The target is an acyl carrier protein from a Gemmatimonadales bacterium, possibly one domain of a longer chain. Carrier proteins of this family shuttle growing acyl chains during fatty acid synthesis. The binder is a nanobody, a single antibody domain that meets its target mainly through three loops, CDR1 to CDR3. Every structure and every verdict below is a computer prediction; no assay stands behind any of them.

Target sequence: MGDESRISSRVRQLLAQVLDVPPDSIGPGFSADSTGGWTSLNHLMLVSQLESEFEVVFSNQEIGELTSFTAIIEALGRRLDAGT

Starting design: DVQLVESGGGVVQPGGSLRLSCVASGYTSSIFYIGWYRQAPGKEREKVAHINSGGKTYYADSAKGRFTISRDESKNTVYLQMNSLRPEDTAAYYCRALNIDTVLAYWGQGTLVTVSS

This is the structural model for those sequences.
């Protein structure tokens, strides 16, 4: 619905900004395996921006799992549902 | 391993100030950023501020205009200057480092800040 569309839109924007790729290239299959620019530096930059944008604090297990567009949306869904 | 040690917590009256310190030791050359977080009793831990390796800062809305994060010349110590403290700032304050080589977060033990009403 609208809230998932808002979350997906903001995640796509952050990924595009951090990884320097077109937002249109980011779909359900977009992942660290499918793109060349997902370095450790960019990964931690992404984690930091997601935490600031969505007001969450990821565990080390979650940091290791935030490796695709869908994984990020799922992790945020769990956090935001648990928090409210 | 990266070790982080916080200090500078204490009890202050509303409107008071405190300066927190976070000293990093161990394998510190790969620290991407250091941030301050806090956790009030019964609440989840939340970010307060961070400073990255390039010196760029971030502040949560609750901290803007009152708190200042800074790094000394050695880059092994990060400070949080907290001014105009309010009772709702009462929490355990933790520093956290993100290490680019391990791709892990490291936490300090925390320092308690109490703002008496």
């Amino acid at each position: 619905m609208g809230d998932e569309s808002r979350i997906s839109s903001r995640v796509r924007q952050l990924l595009a900004q951090v990884l320097d790729v077109p937002p249109d290239s980011i779909g359900p299959g977009f992942s660290a395996d499918s793109t060349g620019g997902w370095t450790s530096l960019n990964h931690l930059m992404l984690v930091s921006q997601l935490e600031s944008e969505f007001e969450v604090v990821f565990s080390n297990q979650e940091i290791g799992e935030l490796t695709s567009f869908t994984a990020i949306i799922e992790a945020l869904g769990r956090r935001l549902d648990a928090g409210t | 391993d990266v070790q982080l040690v916080e200090s500078g917590g204490g009890v202050v009256q509303p409107g008071g100030s405190l300066r927190l310190s976070c000293v990093a030791s161990g394998y510190t050359s790969s620290i991407f950023y250091i941030g301050w977080y806090r956790q009030a009793p019964g609440k989840e831990r939340e970010k307060v501020a961070h400073i990255n390796s390039g010196g760029k800062t971030y502040y949560a809305d609750s901290a803007k205009g009152r708190f200042t994060i800074s790094r000394d010349e050695s880059k092994n110590t990060v400070y949080l200057q907290m001014n105009s403290l309010r009772p709702e700032d009462t929490a355990a304050y933790y520093c956290r480092a993100l290490n680019i080589d391990t791709v892990l977060a490291y936490w300090g033990q925390g320092t308690l800040v109490t703002v008496s009403s």

Residues are numbered sequentially along each chain, not by an antibody scheme.

In the modelled complex, the nanobody sits against helical target residues, from Ser40 to Ser52 and around Asn60, and the loop residues Val57 and Phe58. From CDR1, Phe32 rests on the target's Leu41, Leu44 and Met45, and Tyr33 lies against Ser48. CDR2 offers Tyr58, next to Ser52. CDR3 supplies Arg96, which forms a salt bridge with Glu51 and a hydrogen bond to the backbone of Phe58, along with Leu98, Ile100, Val103, Leu104 and Ala105. The framework adds Tyr37 and Trp107, both against Val57, and Lys47, hydrogen-bonded to Ser52. This design is the first baseline.

Candidate 1: Leu98→Trp

This CDR3 mutation is strongly disfavored by the calculation, so the baseline stays as it is. In the baseline, the binder's Leu98 packs against the target's Leu44. With Trp98, the model no longer settles on a dependable placement, so no new contact can be read. Trp is also hydrophobic but much bulkier, and the likely problem is its size.

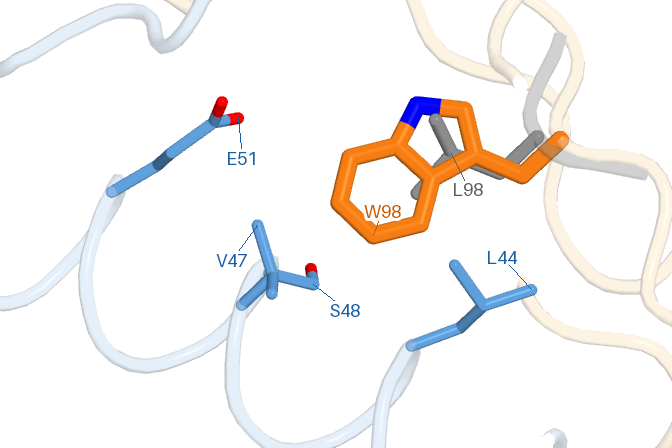
Leu98→Trp in close-up, with the old side chain gray, the new one orange and the target's Leu44, Val47, Ser48 and Glu51 blue. These views use one predicted model apiece and draw its polar contacts as dashes; a bond that most other predictions lack is treated as absent in the text.

Candidate 2: Arg96→Lys

The model rates this CDR3 mutation far less likely to bind, and Arg96 is retained. Arg96 pairs with the target's Glu51 and also hydrogen-bonds to the backbone of Phe58. Lys keeps the positive charge, yet the complex has no reliable predicted pose. Charge alone is apparently not enough here; Arg's larger, flatter head group, with more hydrogen-bonding capacity, may be what matters.

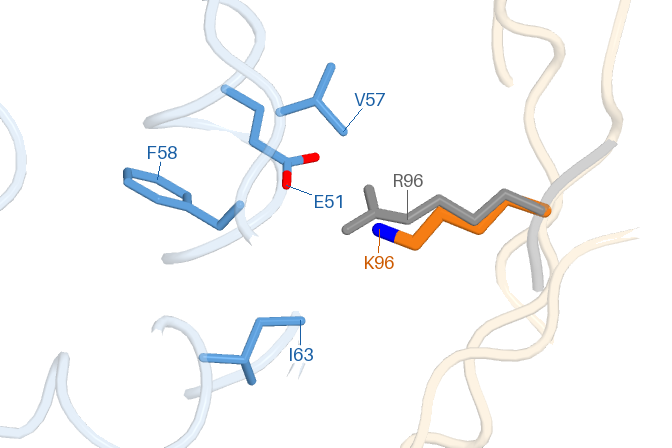
Arg96→Lys laid onto the baseline's pose, with the target's Glu51, Val57, Phe58 and Ile63.

Candidate 3: Arg96→Asn, Ile100→Leu, Val103→Tyr

Together, these three CDR3 mutations are predicted to bind far worse, and none is carried forward. The baseline's Arg96 holds Glu51 and the Phe58 backbone, Ile100 packs on Ser40 and Leu41, and Val103 packs on Leu44. The variant's placement is too uncertain to read replacement contacts. Asn has no charge with which to answer Glu51, a plausible contributor, but the combination cannot tell us which mutation does the damage.

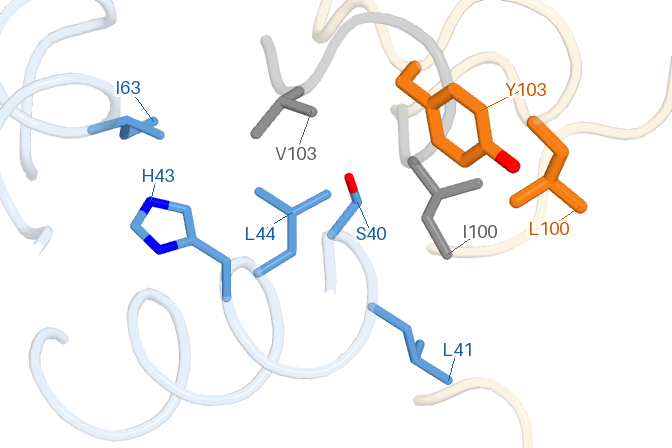
Val103→Tyr and Ile100→Leu laid onto the baseline's pose, with the target's Ser40, Leu41, His43, Leu44 and Ile63.

Candidate 4: Ile100→Val, Leu104→Tyr, Ala105→Gly

This CDR3 trio is expected neither to help nor to hurt noticeably, so the baseline is unchanged. Val100 still packs on the target's Ser40 and Leu41, as Ile100 does. Tyr104 stays against Asn60, where Leu104 was, and adds a hydrogen bond to it. Gly105 keeps the hydrogen bond that Ala105's backbone makes to Asn60. The preserved contacts fit the level result, though the extra hydrogen bond brings no visible overall gain.

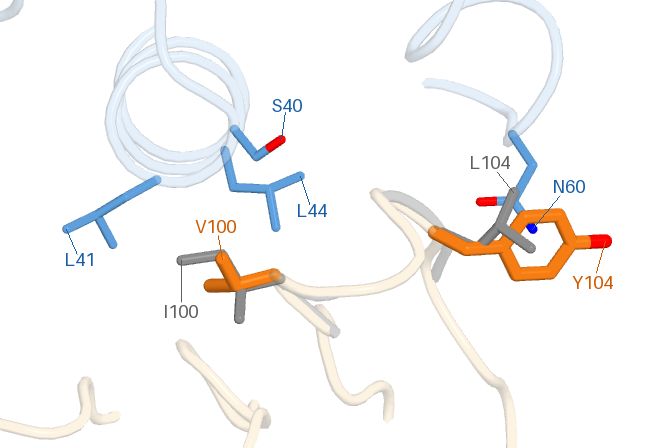
Ile100→Val and Leu104→Tyr in close-up, with the target's Ser40, Leu41, Leu44 and Asn60.

Candidate 5: Asn99→Phe

By the model, a nanobody with Phe99 is far less likely to bind, and Asn99 remains in the baseline. This CDR3 residue sits at the margin of the interface, making only slight contact with the target's Leu44. After the mutation, the pose is no longer trustworthy. So little contact is at stake that its loss hardly explains the size of the drop; the bulk of Phe may be hard to accommodate.

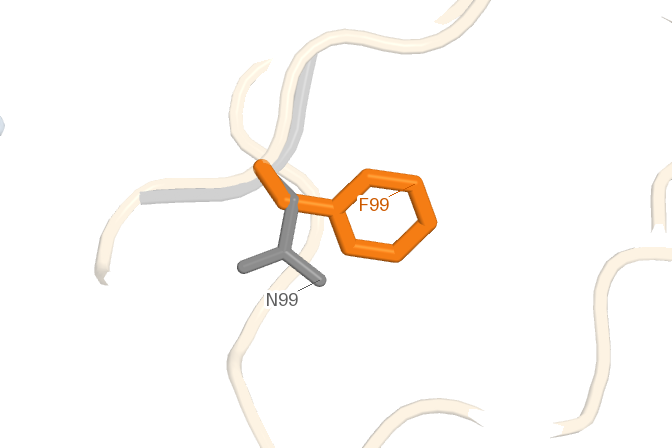
Asn99→Phe in close-up, with no target residue close enough to be drawn.

Candidate 6: Ala105→Met

The calculation strongly disfavors this CDR3 mutation, and Ala105 stays. Ala105 uses its backbone to hydrogen-bond with the target's Asn60. Met has a backbone too, so the bond is not ruled out in principle, but the model finds no convincing arrangement for the complex. The longer side chain is the probable obstacle.

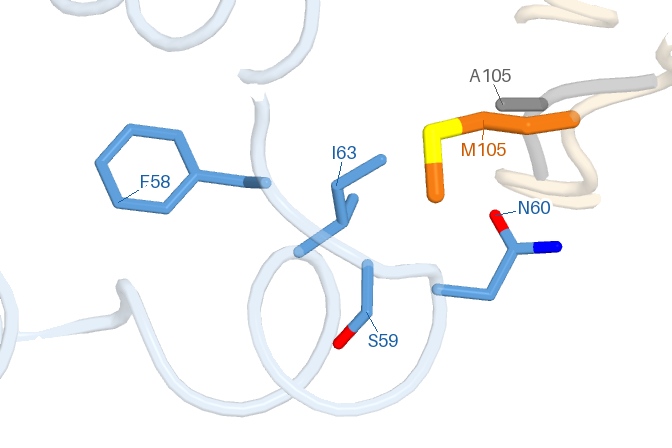
Ala105→Met laid onto the baseline's pose, with the target's Phe58, Ser59, Asn60 and Ile63.

Candidate 7: Tyr58→Trp, Asn99→Val, Leu104→Ile

This set, one mutation in CDR2 and two in CDR3, is predicted to bind worse, and the baseline carries on without it. Beforehand, Tyr58 packs on the target's Ser52, Asn99 grazes Leu44, and Leu104 packs on Asn60. Afterwards, the pose is uncertain at all three positions. Trp58 is the largest change in size, but nothing here separates its effect from the others.

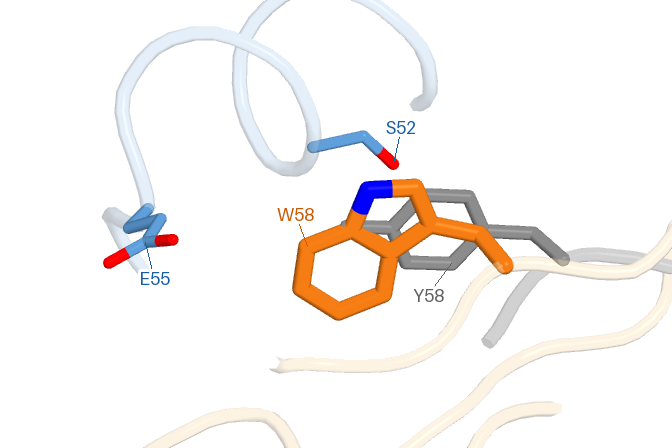
Tyr58→Trp in close-up, with the target's Ser52 and Glu55.

Candidate 8: Ala105→His

His at this CDR3 position is expected to hurt binding badly, so Ala105 is kept. The baseline's backbone hydrogen bond to the target's Asn60 can no longer be confirmed, because the predicted placement is unreliable. His is polar where Met is not, yet both are much larger than Ala, which again points to size.

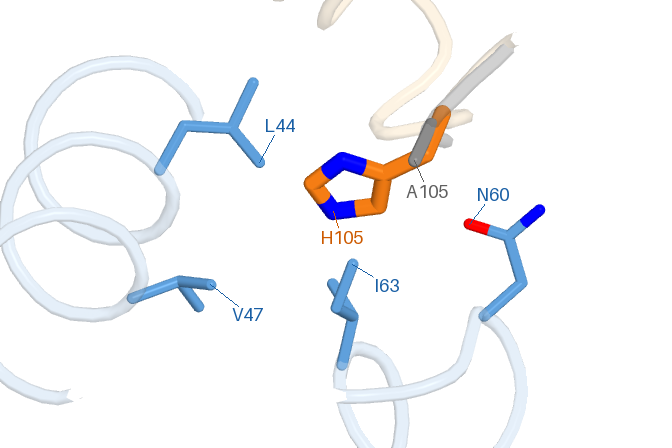
Ala105→His laid onto the baseline's pose, with the target's Leu44, Val47, Asn60 and Ile63.

Candidate 9: Val103→His

Changing this CDR3 residue is strongly disfavored by the calculation, and the baseline keeps Val103. Val103 packs on the target's Leu44, one greasy side chain against another. With His103, the model gives no firm pose. A larger, polar ring is probably a poor substitute for a compact hydrophobic group beside Leu44.

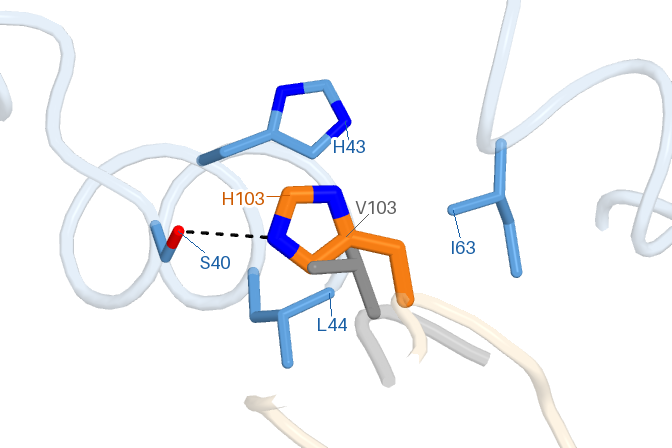
Val103→His in close-up, with the target's Ser40, His43, Leu44 and Ile63.

Candidate 10: Arg96→His

This mutation makes the nanobody far less likely to bind, by the model, and Arg96 stays in place. The salt bridge to the target's Glu51 and the hydrogen bond to the Phe58 backbone both belong to Arg96. No dependable pose shows His96 replacing either. His is shorter and usually carries little positive charge at neutral pH, so it is likely a weak partner for Glu51.

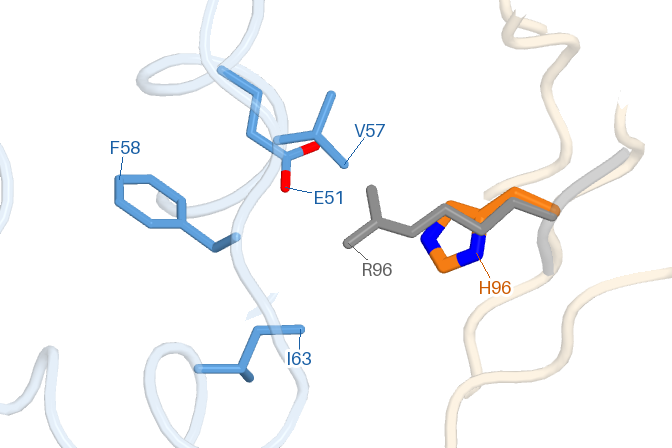
Arg96→His laid onto the baseline's pose, with the target's Glu51, Val57, Phe58 and Ile63.

Candidate 11: Tyr33→Leu

The calculation favors this CDR1 mutation, and Leu33 enters the baseline. Tyr33 packs on the target's Ser48, whereas the smaller Leu33 only just reaches it. The contact has therefore weakened while the prediction has improved, and the listed contacts do not explain why.

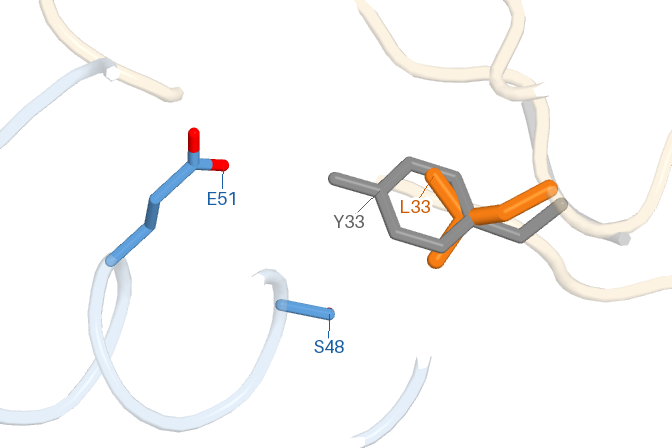
Tyr33→Leu in close-up, with the target's Ser48 and Glu51.

Candidate 12: Asn99→Val, Leu104→Gln, Ala105→Ser

This CDR3 trio is predicted to bind better than the Leu33 baseline, and all three mutations are carried forward. Val99 makes the same slight contact with the target's Leu44 as Asn99 did. Gln104 still packs on Asn60. Ser105 keeps the backbone hydrogen bond to Asn60 and adds another hydrogen bond to that residue. Nearby, Val103 now also touches His43, while Ile100 gives up Ser40. A small polar residue beside polar Asn60 is a reasonable source of help, but the three mutations are not tested separately.

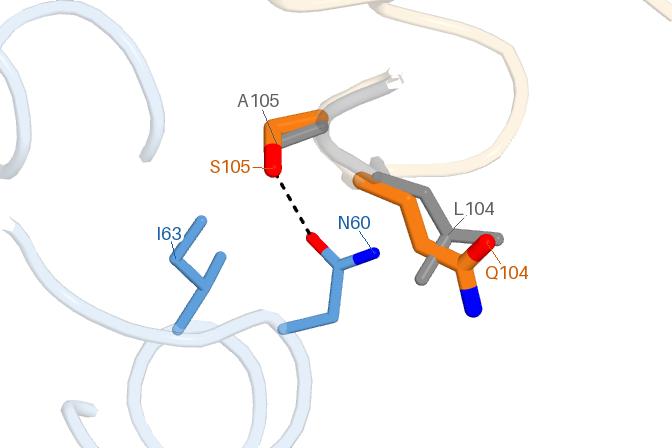
Ala105→Ser and Leu104→Gln in close-up, with the target's Asn60 and Ile63.

Candidate 13: Thr28→Ile

The model sees essentially no difference here, and Thr28 remains. This CDR1 residue has no steady contact with the target, and neither does Ile28. With nothing gained or lost at the interface, a flat result is unsurprising.

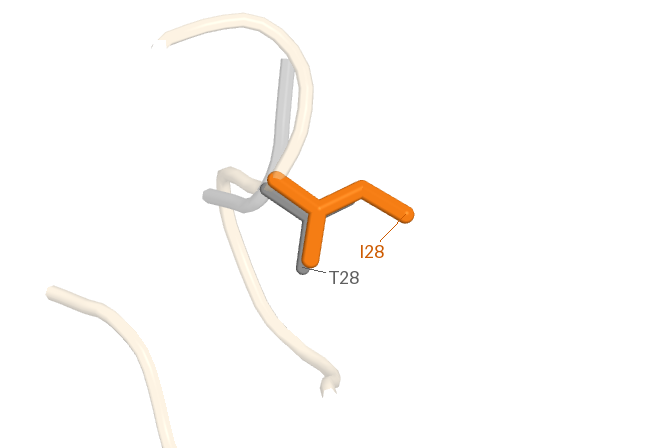
Thr28→Ile in close-up, with no target residue close enough to be drawn.

Candidate 14: Ser105→Arg

Arg at this CDR3 position is predicted to bind far worse, so Ser105 stays. The baseline's Ser105 hydrogen-bonds to the target's Asn60, through its backbone and through a further bond. For Arg105 the model offers no settled pose. Arg can form hydrogen bonds, but it is long and charged, and its bulk probably does not suit this position.

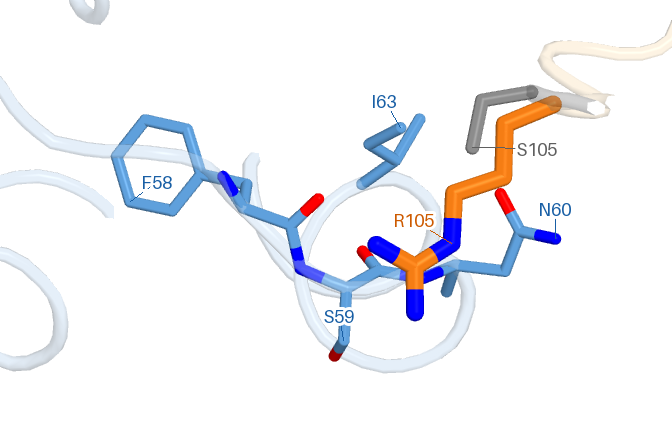
Ser105→Arg laid onto the baseline's pose, with the target's Phe58, Ser59, Asn60 and Ile63.

Candidate 15: Arg96→His

Retested on the updated baseline, this mutation is again expected to hurt severely, and Arg96 is kept. The starting contacts are the same as before: the salt bridge to the target's Glu51 and the hydrogen bond to the Phe58 backbone. His96 again yields no reliable placement. The changes at positions 33, 99, 104 and 105 evidently do not make up for losing Arg, consistent with a need for its firm positive charge.

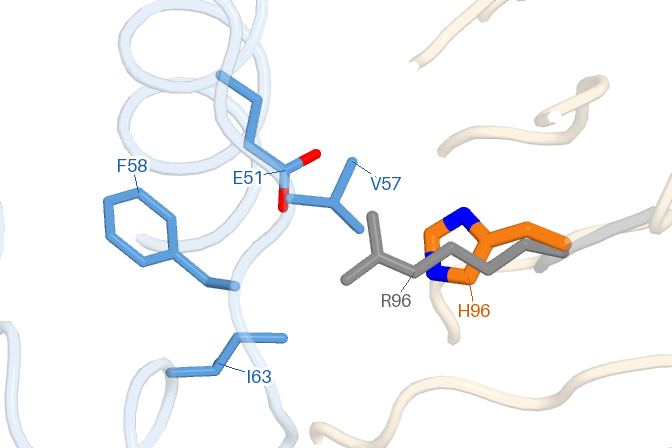
Arg96→His on the updated baseline, laid onto its pose, with the target's Glu51, Val57, Phe58 and Ile63.

Candidate 16: Phe32→Gln

The calculation disfavors this CDR1 mutation, and Phe32 remains in the baseline. Phe32 covers the target's Leu41, Leu44 and Met45; Gln32 keeps only Leu41. Elsewhere, the binder's Tyr37 gains a hydrogen bond to Glu51, which evidently does not compensate. A polar side chain is likely a poor match for this hydrophobic patch.

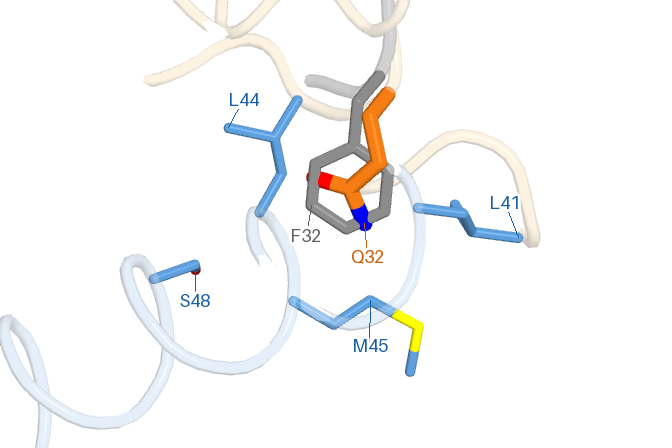
Phe32→Gln in close-up, with the target's Leu41, Leu44, Met45 and Ser48.

Candidate 17: Ser105→Asp

With Asp105 the nanobody is far less likely to bind, according to the model, and Ser105 is retained. The hydrogen bonds between Ser105 and the target's Asn60 cannot be traced in the variant, whose pose is not dependable. Asp is only modestly larger than Ser, so its negative charge may be the greater burden.

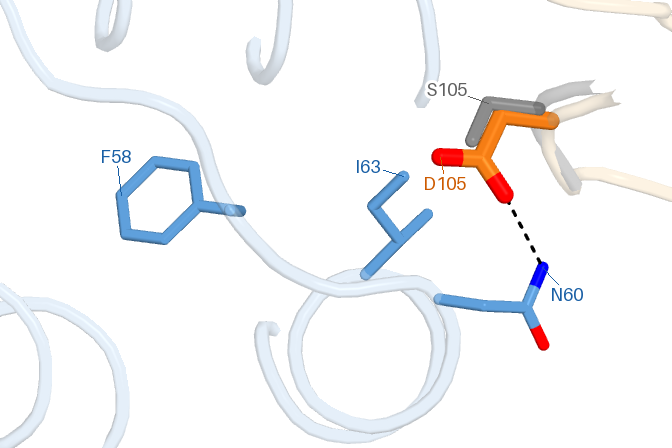
Ser105→Asp in close-up, with the target's Phe58, Asn60 and Ile63.

Candidate 18: Leu33→Glu

This CDR1 mutation is predicted to bind better, and Glu33 joins the baseline. Leu33 has only marginal contact with the target's Ser48, while Glu33 forms a hydrogen bond to it. A polar side chain facing a polar Ser is a plausible reason for the gain.

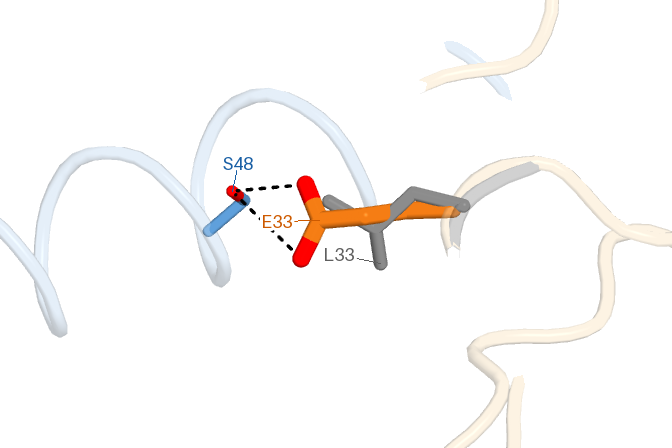
Leu33→Glu in close-up, with the target's Ser48.

The design that comes out best

The best design is the one with Glu33, Val99, Gln104 and Ser105. The calculation favors it by a large margin over the starting nanobody, and its predicted interface is confident.

Final design: DVQLVESGGGVVQPGGSLRLSCVASGYTSSIFEIGWYRQAPGKEREKVAHINSGGKTYYADSAKGRFTISRDESKNTVYLQMNSLRPEDTAAYYCRALVIDTVQSYWGQGTLVTVSS

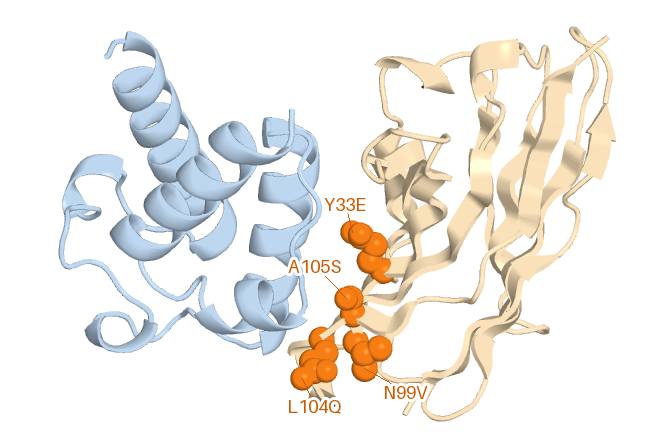
The whole final complex, with the target pale blue, the binder pale orange and the side chains that differ from the start shown as orange spheres.

What this target wants from a binder

The predictions favor a nanobody that joins a hydrophobic patch to a few well-placed polar contacts. Arg96 is the clearest requirement: it answers the target's Glu51 and the Phe58 backbone, and neither Lys nor His replaces it. Around Leu41, Leu44 and Met45, the model favors an aromatic Phe32 over polar Gln. Beside Leu44, it favors Leu98 over bulky Trp and compact Val103 over His. Position 100 seems to accept Ile or Val, though Val was tried only in company.

Near Asn60, position 105 should stay small and uncharged. Ser is in the best design, Ala serves in the earlier ones, and Gly is tolerated within a trio, while Met, His, Arg and Asp are all strongly disfavored. Position 104 tolerates Leu, Tyr or Gln in the combinations tried. At position 99, Phe is to be avoided; Val appears in both a favored and a disfavored trio, so its own effect stays open.

Facing Ser48, Glu33 is the favored choice, ahead of Leu and then Tyr, although the step from Tyr to Leu remains unexplained. Position 28, away from the interface, offers little to gain from Ile. The broader lesson is to match hydrophobic with hydrophobic and polar with polar, and to be wary of adding bulk in CDR3, where a single oversized side chain can cost the model its confidence in the whole pose.